Biochemist: The target is an Fe2OG dioxygenase domain-containing protein from a marine metagenome, and the sequence may be only one domain of it. The binder is a 92-residue minibinder.
Target sequence: METEVSEKFIDIVNKVGDNVLSDEKQSIQWDWSHKLVGKVHKEIRIPMTNKEESAYCLGVMKHACVDYLKFLIKNNRAYEWIRIAGQEKPPTRDNIHIAQSWVVSQYKNEYNPWHTHTGNISAVIYLKIPDAMEEHFENEKRDHYPASGTIDFKFGEKQDMRSDTLLFHPELGKMLMFPSWLHHSVYPFYCDGERRSMSFNADFFVPEGWYKK
Starting binder: GERRLSERLRQFAIDKMQQILQEAELLGDEERIRRTKKVLDALKANAPADEIIKLLKEFAKTANPEDADTANFLILLIKNADSFDKEMDRLR

The predicted pose of the binder on its target:
Amino acid sequence: METEVSEKFIDIVNKVGDNVLSDEKQSIQWDWSHKLVGKVHKEIRIPMTNKEESAYCLGVMKHACVDYLKFLIKNNRAYEWIRIAGQEKPPTRDNIHIAQSWVVSQYKNEYNPWHTHTGNISAVIYLKIPDAMEEHFENEKRDHYPASGTIDFKFGEKQDMRSDTLLFHPELGKMLMFPSWLHHSVYPFYCDGERRSMSFNADFFVPEGWYKK
Amino acid sequence: GERRLSERLRQFAIDKMQQILQEAELLGDEERIRRTKKVLDALKANAPADEIIKLLKEFAKTANPEDADTANFLILLIKNADSFDKEMDRLR
């Protein structure tokens, strides 16, 4: 599912992220890269100490998760939710837990290979995009299959008449939501500037009584 | 009652509260440390489920939004222990 976040969300997260990333001591203290296989400048946990800003960002992420579940239900892709909760129990914010959230900072030549996440729902939110990235992507189209700076999702093995991957361009304020088990990678890019994103993993849980006997 | 958390659910709750404690220690937030340890100590002592729920409700009243969300999520899981255990088995 593709959606957007407000400038307010971007500004809050970038402010906290800039504070941590600009200080080497803090960027080490809040390091989140313990499972990283690729090459990225930094992966950090964001210390949201302002209560109003924390509540706003948490609310945005939880509402996006509810919208994602509703989207899956509408498109007949919510089989786990339907099996557990039934069609008569719509998702609410109370069913969502944001399990982890972190910021990824990347520069040219950096990448993240094929991987998955834990939990039920994963998301990426684009917070900074290099100014020259659009131009570099268009130049690639002239020479070869353009993939610089994109996120790529894999849907099993390639088959006749069907693509096994899907690419998404990073755009400021775009949020991509997907199942946590879905394999994905981030291709390197070759222009100056920072590519920054926030990622989160979320779980959903159904209250007692879903399996009443 | 005298209902206790299953070992799996209790350890999951301990892990969540320990993540909060680690972050509170990095920030030097002494009140957050104190409140988090109160819940952790009861979990480690295998206190009754109703006592853990009471402590989590108290914790959530004064917690920041992320900590309050975690506490409310743990309360939900403890009240729905059968659903939690089925979910953990399904993820294996």
How does the starting design sit on the target?

Structural biologist: Mostly through two of its helices. On helix 1, Lys16 hydrogen-bonds to the target's His97, Glu23 forms a salt bridge with the target's Arg45, and Leu26 and Leu27 lie against the target's Trp30. On helix 4, Pro65 covers the target's Lys51, Ser54 and Ala55, while Asp69 pairs with Lys62 and hydrogen-bonds to His97. Further along, Phe73 meets His97 and Phe205, and Leu76 also rests on Phe205. Asn80, in the loop after helix 4, touches the target's Pro207 and Glu208. Bear in mind that these structures are computed, and that every effect on binding we discuss comes from a calculated interface score, not an experiment.

Biochemist: The first candidate carries K16Q/N80H/S83E. Lys16 and Asn80 are contact residues, while Ser83, on helix 5, has no steady contact. Does the prediction push affinity up or down?

Structural biologist: Down, by a large margin, so the working design stays as it was. The model no longer places this binder reliably, so there are no new contacts to interpret. One possible factor is charge: S83E adds a negative side chain in the region facing the target's Glu208. With three mutations together, though, none can be singled out.

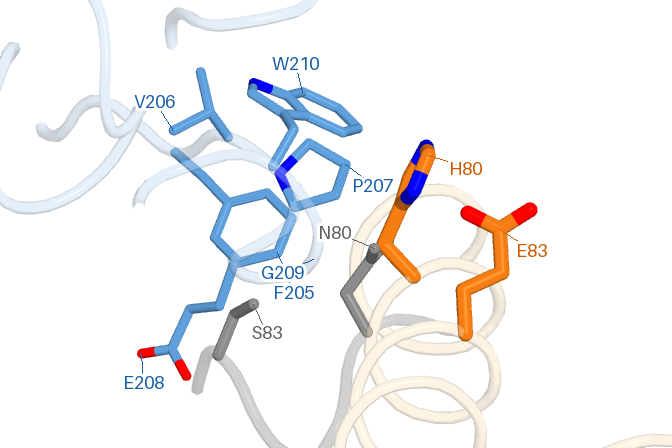
Close-up of N80H and S83E near the target's Phe205, Pro207 and Glu208, with old side chains in gray, new ones in orange and target residues in blue. The close-ups each come from a single predicted structure, whose polar contacts are dashed; a bond that most other predictions lack is treated as absent in the text.

Biochemist: Next, suppose D69E were present on helix 4. It keeps the negative charge on a longer side chain. Would this be a poorer predicted binder?

Structural biologist: Yes, a poorer one, and the mutation is dropped. Glu69 keeps the salt bridge with the target's Lys62 and the hydrogen bond to His97. It also packs on His97 and hydrogen-bonds to the backbone of Ile98. What disappears is Asp69's contact with the target's Leu58. That loss may be what costs it, since the charge is unchanged.

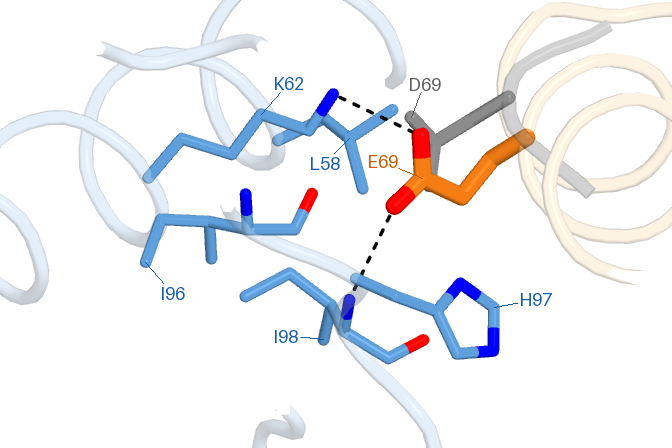
Close-up of D69E, with the target's Leu58, Lys62, His97 and Ile98.

Biochemist: L76M, also on helix 4, swaps one hydrophobic side chain for a longer one. Tell me plainly: does it help or harm predicted binding?

Structural biologist: It helps, and L76M enters the working design. Leu76 rests on the target's Phe205 alone, whereas Met76 keeps that contact and adds Trp210. I infer that a longer, still greasy side chain suits this aromatic patch.

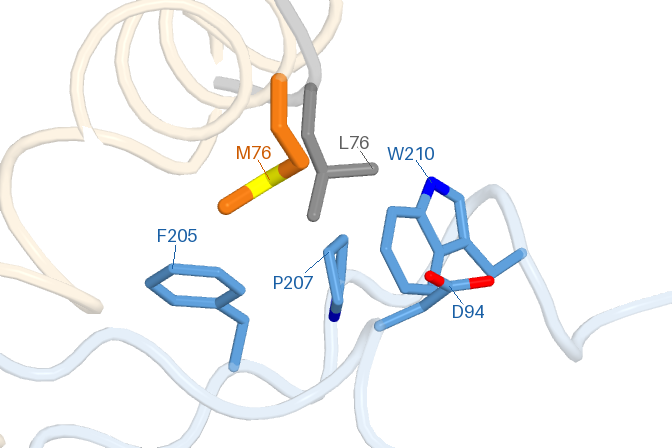
Close-up of L76M, with the target's Phe205 and Trp210.

Biochemist: F12Y adds a hydroxyl to a helix 1 residue that has no steady contact. Do you expect affinity to go up or down?

Structural biologist: Neither direction, by the prediction, so the working design keeps Phe12. Tyr12 does gain a hydrogen bond to the target's Asp203, and Lys16 forms a salt bridge with the same residue. The contacts don't explain why these additions bring no gain.

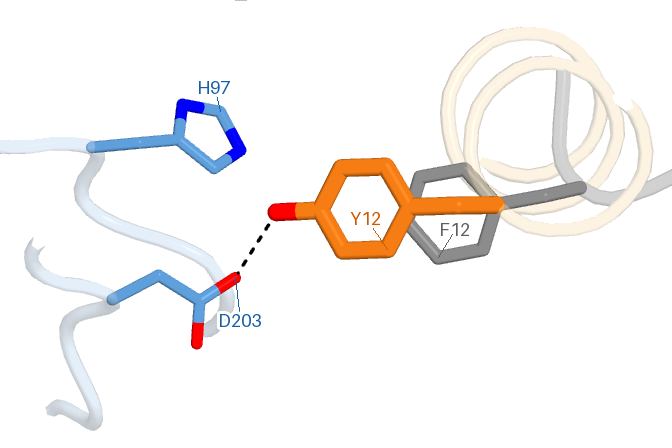
Close-up of F12Y, with the target's His97 and Asp203.

Biochemist: Suppose E87Q were present on helix 5, removing a negative charge where there is no steady contact. Does the model make it a poorer binder?

Structural biologist: No, about as good as before, and it isn't carried forward. Gln87 now packs on the target's Phe205, and its side chain hydrogen-bonds to the backbone of Val206. Elsewhere, the binder's Glu66 loses its salt bridge with Arg45, and Met76 loses Trp210. The gains and losses may simply offset each other.

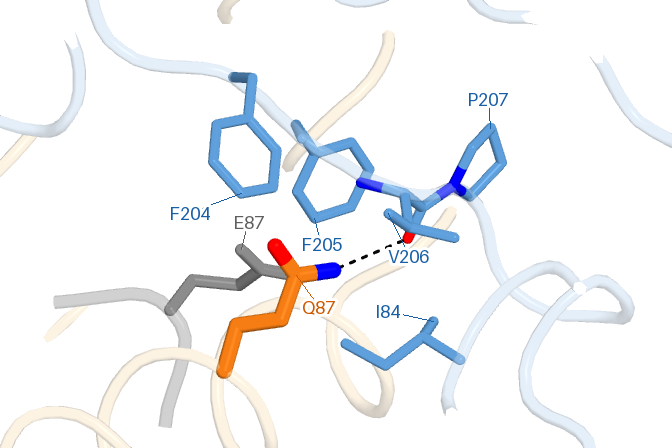
Close-up of E87Q, with the target's Phe205 and Val206.

Biochemist: K16N/F73N/L91Y comes next. Lys16 grazes the target's His97 and Ala99, Phe73 packs on His97 and Phe205, and Leu91, on helix 5, has no steady contact. Does the set help or harm predicted binding?

Structural biologist: It harms it badly, and the working design is unchanged. The computed binding position becomes too uncertain to assign contacts. F73N puts a smaller, polar side chain where an aromatic ring met Phe205, which is a plausible cause, but the other two mutations could contribute.

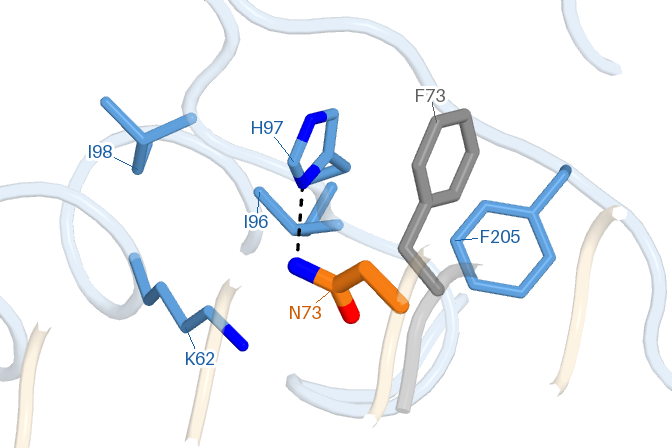
Close-up of F73N, with the target's His97 and Phe205.

Biochemist: E23D/L26I/E87Q makes two conservative changes on helix 1 and brings back the helix 5 glutamine. Which way does predicted affinity move?

Structural biologist: Up, and all three mutations join the working design. Asp23 keeps its salt bridge with the target's Arg45 and its packing on Trp30, and Ile26 still covers Gln29 and Trp30. Gln87 packs on the target's Ile84, Phe205 and Val206 and hydrogen-bonds to the backbone of Val206. The binder's Asn80 also gains a hydrogen bond to the backbone of Glu208. E87Q alone made no difference earlier, so the gain seems to need at least one of its partners, but we can't tell which.

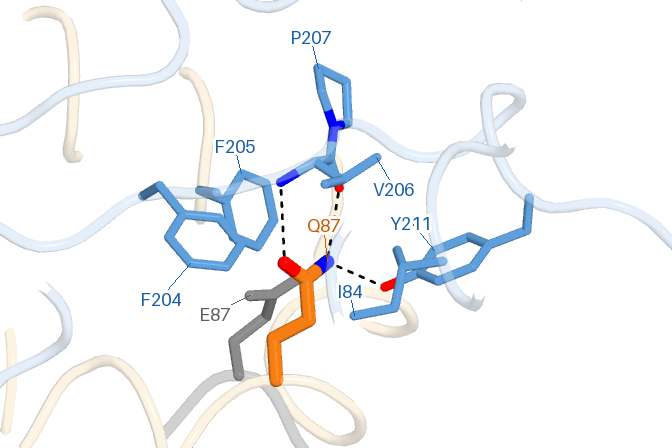
Close-up of E87Q, with the target's Ile84, Phe205 and Val206.

Biochemist: Now K16M/I26E/R92Q. Two of the sites are helix 1 contacts, and Arg92, at the chain's end, touches nothing steadily. Would this be a poorer binder, as predicted?

Structural biologist: Yes, far poorer, so none of it is kept. Met16 packs on the target's His97 but loses the hydrogen bond Lys16 made there. Glu26 still lies against Gln29 and Trp30, and its backbone hydrogen-bonds to Gln29. Gln92 makes no steady contact. Placing a charge against Trp30 may be costly, but so many contacts survive that they don't account for the size of the drop.

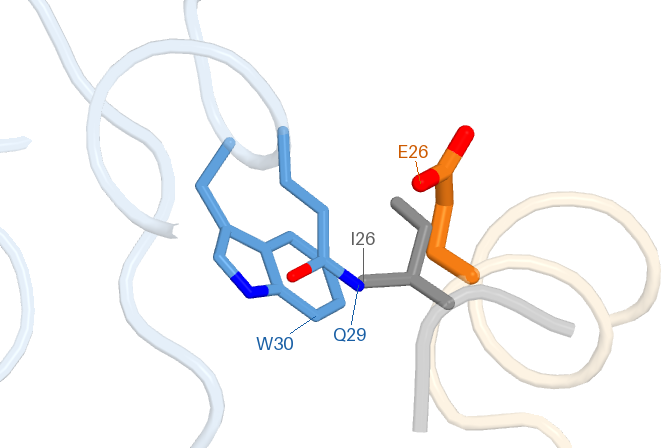
Close-up of I26E, with the target's Gln29 and Trp30.

Biochemist: D23Y/F73D/A81L alters the residue paired with Arg45, the aromatic at Phe205, and a helix 5 alanine with no steady contact. Does the model say it helps or harms?

Structural biologist: It harms binding severely, and the working design stands. The binder again has no dependable predicted placement. D23Y removes the charge that paired with the target's Arg45, and F73D puts a charge where a ring packed on Phe205. Either could plausibly hurt, and A81L can't be excluded.

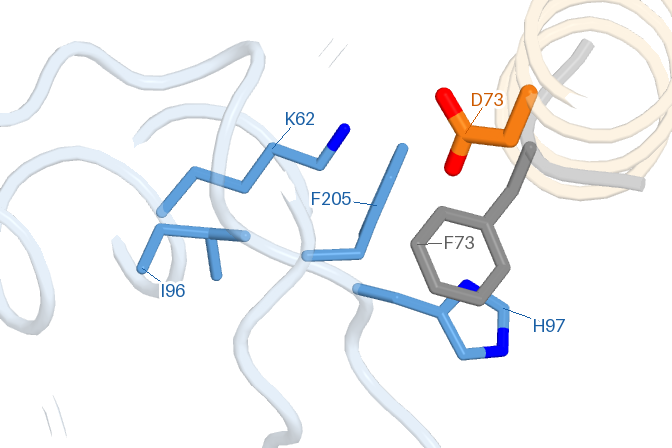
Close-up of F73D, with the target's His97 and Phe205.

Biochemist: L77E is a single mutation on helix 4, where Leu77 packs on the target's Phe205. Is predicted affinity up or down?

Structural biologist: Down, and steeply, so Leu77 stays. The model can't settle on a binding position for this candidate. Because nothing else changes, the loss belongs to this mutation. The likely reason is that a charged side chain is a poor match for the hydrophobic Phe205.

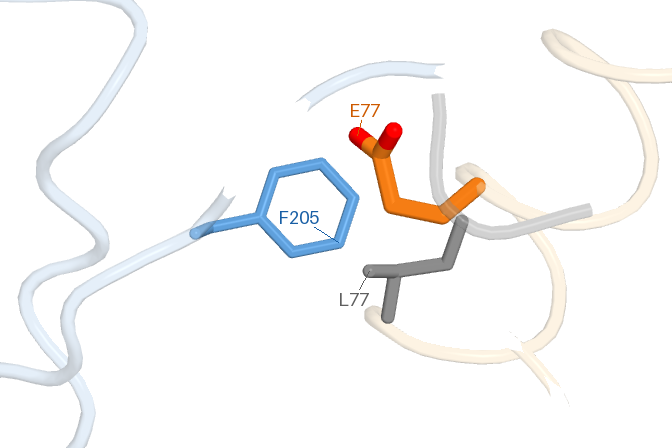
Close-up of L77E, with the target's Phe205.

Biochemist: Suppose P65Y were present at the start of helix 4, where Pro65 covers the target's Lys51, Ser54 and Ala55. Would the prediction be a poorer binder?

Structural biologist: Yes, a poorer one, and proline is retained. Tyr65 keeps Ala55, picks up Leu58 and hydrogen-bonds to the target's Arg93, but it gives up Lys51 and Ser54. Gln87 also loses its packing on Val206. The bulkier ring may fit this spot less well, despite its new hydrogen bond.

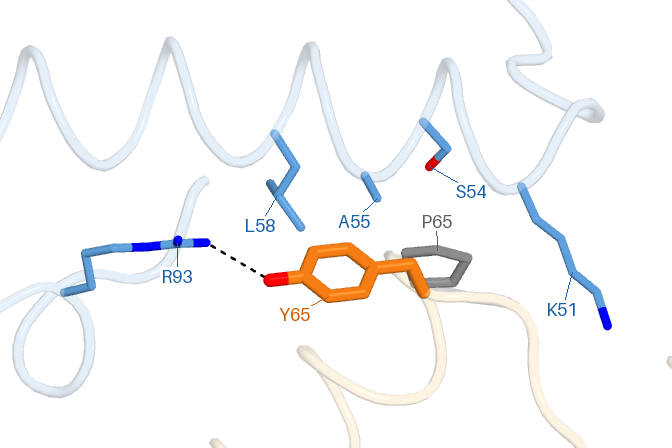
Close-up of P65Y, with the target's Ala55, Leu58 and Arg93.

Biochemist: L91Q replaces a greasy helix 5 residue that only brushes the target's Asn120 and Phe204. Does it help or harm, by the prediction?

Structural biologist: Neither, really, and Leu91 remains for now. Gln91 still just grazes Asn120 and no longer reaches Phe204. With so little contact to begin with, there was probably little to lose.

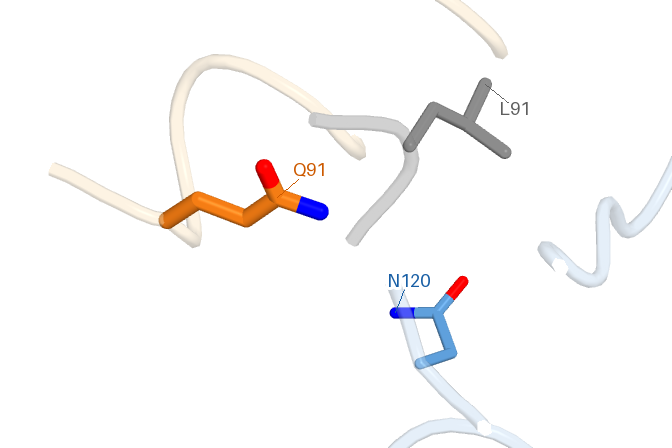
Close-up of L91Q, with the target's Asn120 and the old binder laid onto the new pose.

Biochemist: Back to position 69 with D69Q, which gives up the negative charge facing the target's Lys62. Should affinity rise or fall in the model?

Structural biologist: Neither direction, it seems, so Asp69 stays. Gln69 replaces the salt bridge with a hydrogen bond to Lys62, keeps Leu58, packs on His97 and hydrogen-bonds to the backbone of Ile98. Lys16 loses its hydrogen bond to His97, though Thr70 gains one. Glutamine is as long as the glutamate that fared worse, so length alone isn't the problem. Unlike that glutamate, it keeps Leu58.

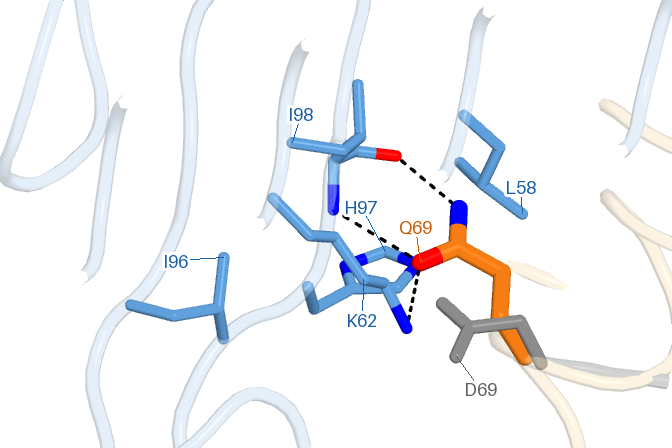
Close-up of D69Q, with the target's Leu58, Lys62, His97 and Ile98.

Biochemist: E66R/N80H/A81V reverses a charge on helix 4, changes the loop asparagine and enlarges an alanine with no steady contact. Is this a poorer predicted binder?

Structural biologist: No, about as good as before, and the set is left out. Glu66 only skims the target's Met48, Ser54 and Leu58, whereas Arg66 packs on Ile98 and hydrogen-bonds to its backbone and to Ser101. His80 keeps Phe205 and Pro207 but loses Glu208. Val81 still has no steady contact. Gains at 66 may be covering losses at 80, but the set can't show that.

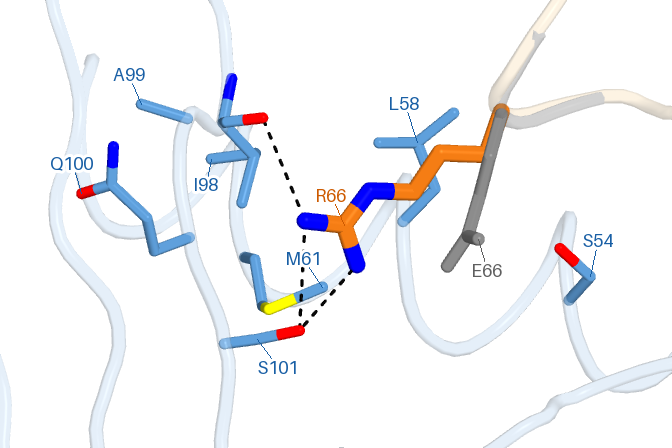
Close-up of E66R, with the target's Ile98 and Ser101.

Biochemist: N80A tests that loop position alone. Asn80 packs on the target's Phe205, Pro207 and Glu208 and hydrogen-bonds to the backbone of Glu208. Does alanine help or harm in the prediction?

Structural biologist: It harms, so Asn80 stays. Ala80 touches only Phe205, and the neighboring Ser83 loses both Phe205 and Glu208. Alanine's small side chain can't form the hydrogen bond, which probably explains at least part of the loss.

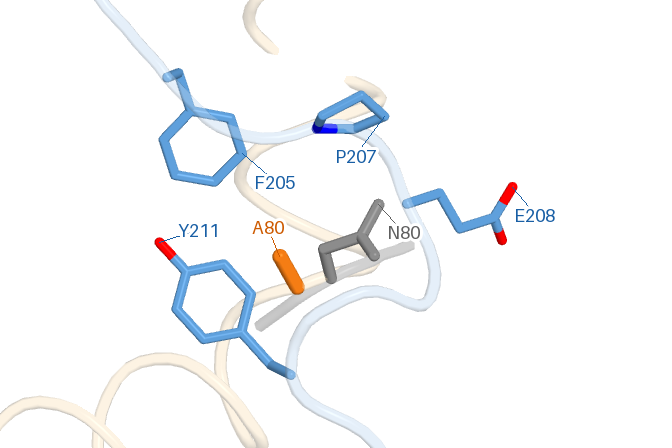
Close-up of N80A, with the target's Phe205, Pro207 and Glu208.

Biochemist: K16M/F73S/L91R changes two contact residues and places a positive charge at the edge of helix 5. Does predicted affinity go up or down?

Structural biologist: Down, by a wide margin, and nothing is adopted. Arg91 actually gains contacts: it packs on the target's Gly119, hydrogen-bonds to Asn120 and forms a salt bridge with Asp203. Met16 only packs on His97, though, and Ser73 holds His97 but loses Phe205. Losing the aromatic ring at 73 is a reasonable suspect, although the mutations aren't separated.

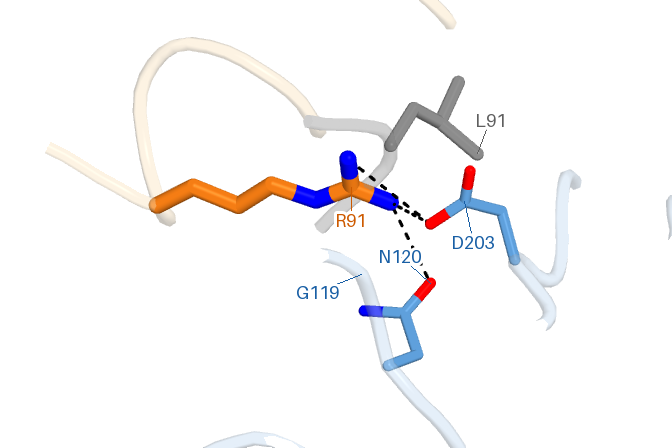
Close-up of L91R, with the target's Gly119, Asn120 and Asp203 and the old binder laid onto the new pose.

Biochemist: Suppose F12Y/L91Q/R92Q were present, combining two mutations we've seen alone with one at the chain's end. Does the model call it a poorer binder?

Structural biologist: No, a better one, and all three are carried forward. Tyr12 packs on the target's Asp203 and hydrogen-bonds to it, and Gln91 hydrogen-bonds to Asn120. Gln92 has no steady contact. Lys16 loses its hydrogen bond to His97, while Gln87 gains one to the backbone of Phe204. F12Y and L91Q each made no difference alone, F12Y in an earlier background, so the gain can't be pinned on any one mutation.

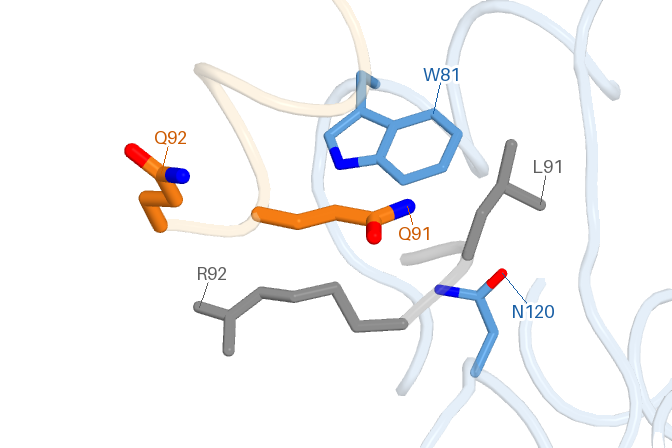
Close-up of L91Q and R92Q, with the target's Trp81 and Asn120 and the old binder laid onto the new pose.

Biochemist: T36A sits on helix 2, with no steady target contact. Does it help or harm predicted binding?

Structural biologist: Neither, really, so Thr36 stays. Ala36 doesn't touch the target either, which fits the flat result.

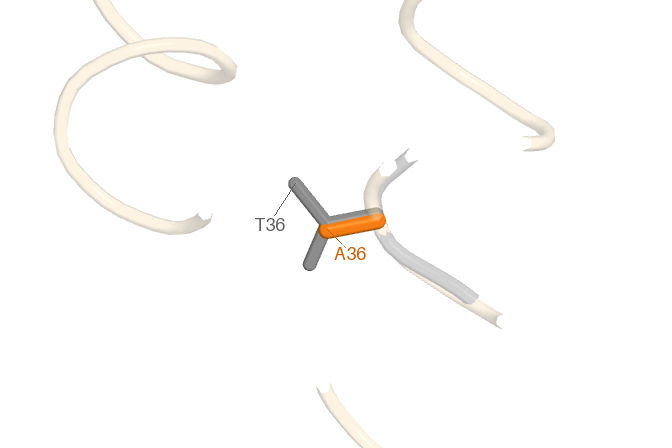
Close-up of T36A, where no target residue is close enough to be drawn.

Biochemist: Where does that leave the working design?

Structural biologist: The best design carries F12Y/E23D/L26I/L76M/E87Q/L91Q/R92Q, and it is predicted to bind far better than the start.
Final binder: GERRLSERLRQYAIDKMQQILQDAEILGDEERIRRTKKVLDALKANAPADEIIKLLKEFAKTANPEDADTANFLIMLIKNADSFDKQMDRQQ

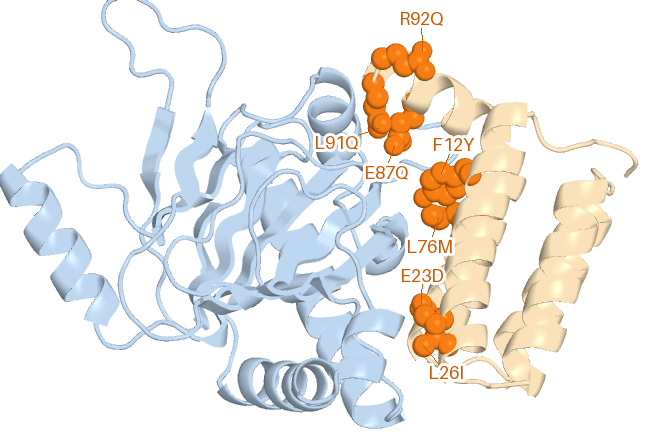
The whole final complex, with the target in pale blue, the binder in pale orange and the side chains that differ from the start as orange spheres.

Biochemist: So what does this target want from a binder?

Structural biologist: Above all, the predictions favor a hydrophobic surface against the target's Phe205. Leu77 should stay greasy, since glutamate there is ruinous on its own, and methionine is preferred over leucine at 76. Keep Phe73 too: asparagine, aspartate and serine all appear in sets that fail badly, though never alone.

On helix 1, the predictions favor an acid at 23 facing Arg45 and a hydrophobic residue at 26 against Trp30. Lysine at 16 looks sensible near His97 and Asp203, but its replacements were tested only in sets.

At 69, aspartate or glutamine is preferred to glutamate, and at 65 proline is preferred to tyrosine. Asparagine at 80 beats alanine, while histidine has mixed results in sets. Near Glu208, avoiding extra negative charge is prudent but unproven, since S83E was never tried alone.

At the edge, polar residues at 12, 87 and 91 can reach Asp203, the backbone of Phe204 and Val206, and Asn120. Each is neutral alone, and the gains come only in combination. Whether any of this holds in a real binding experiment remains unknown.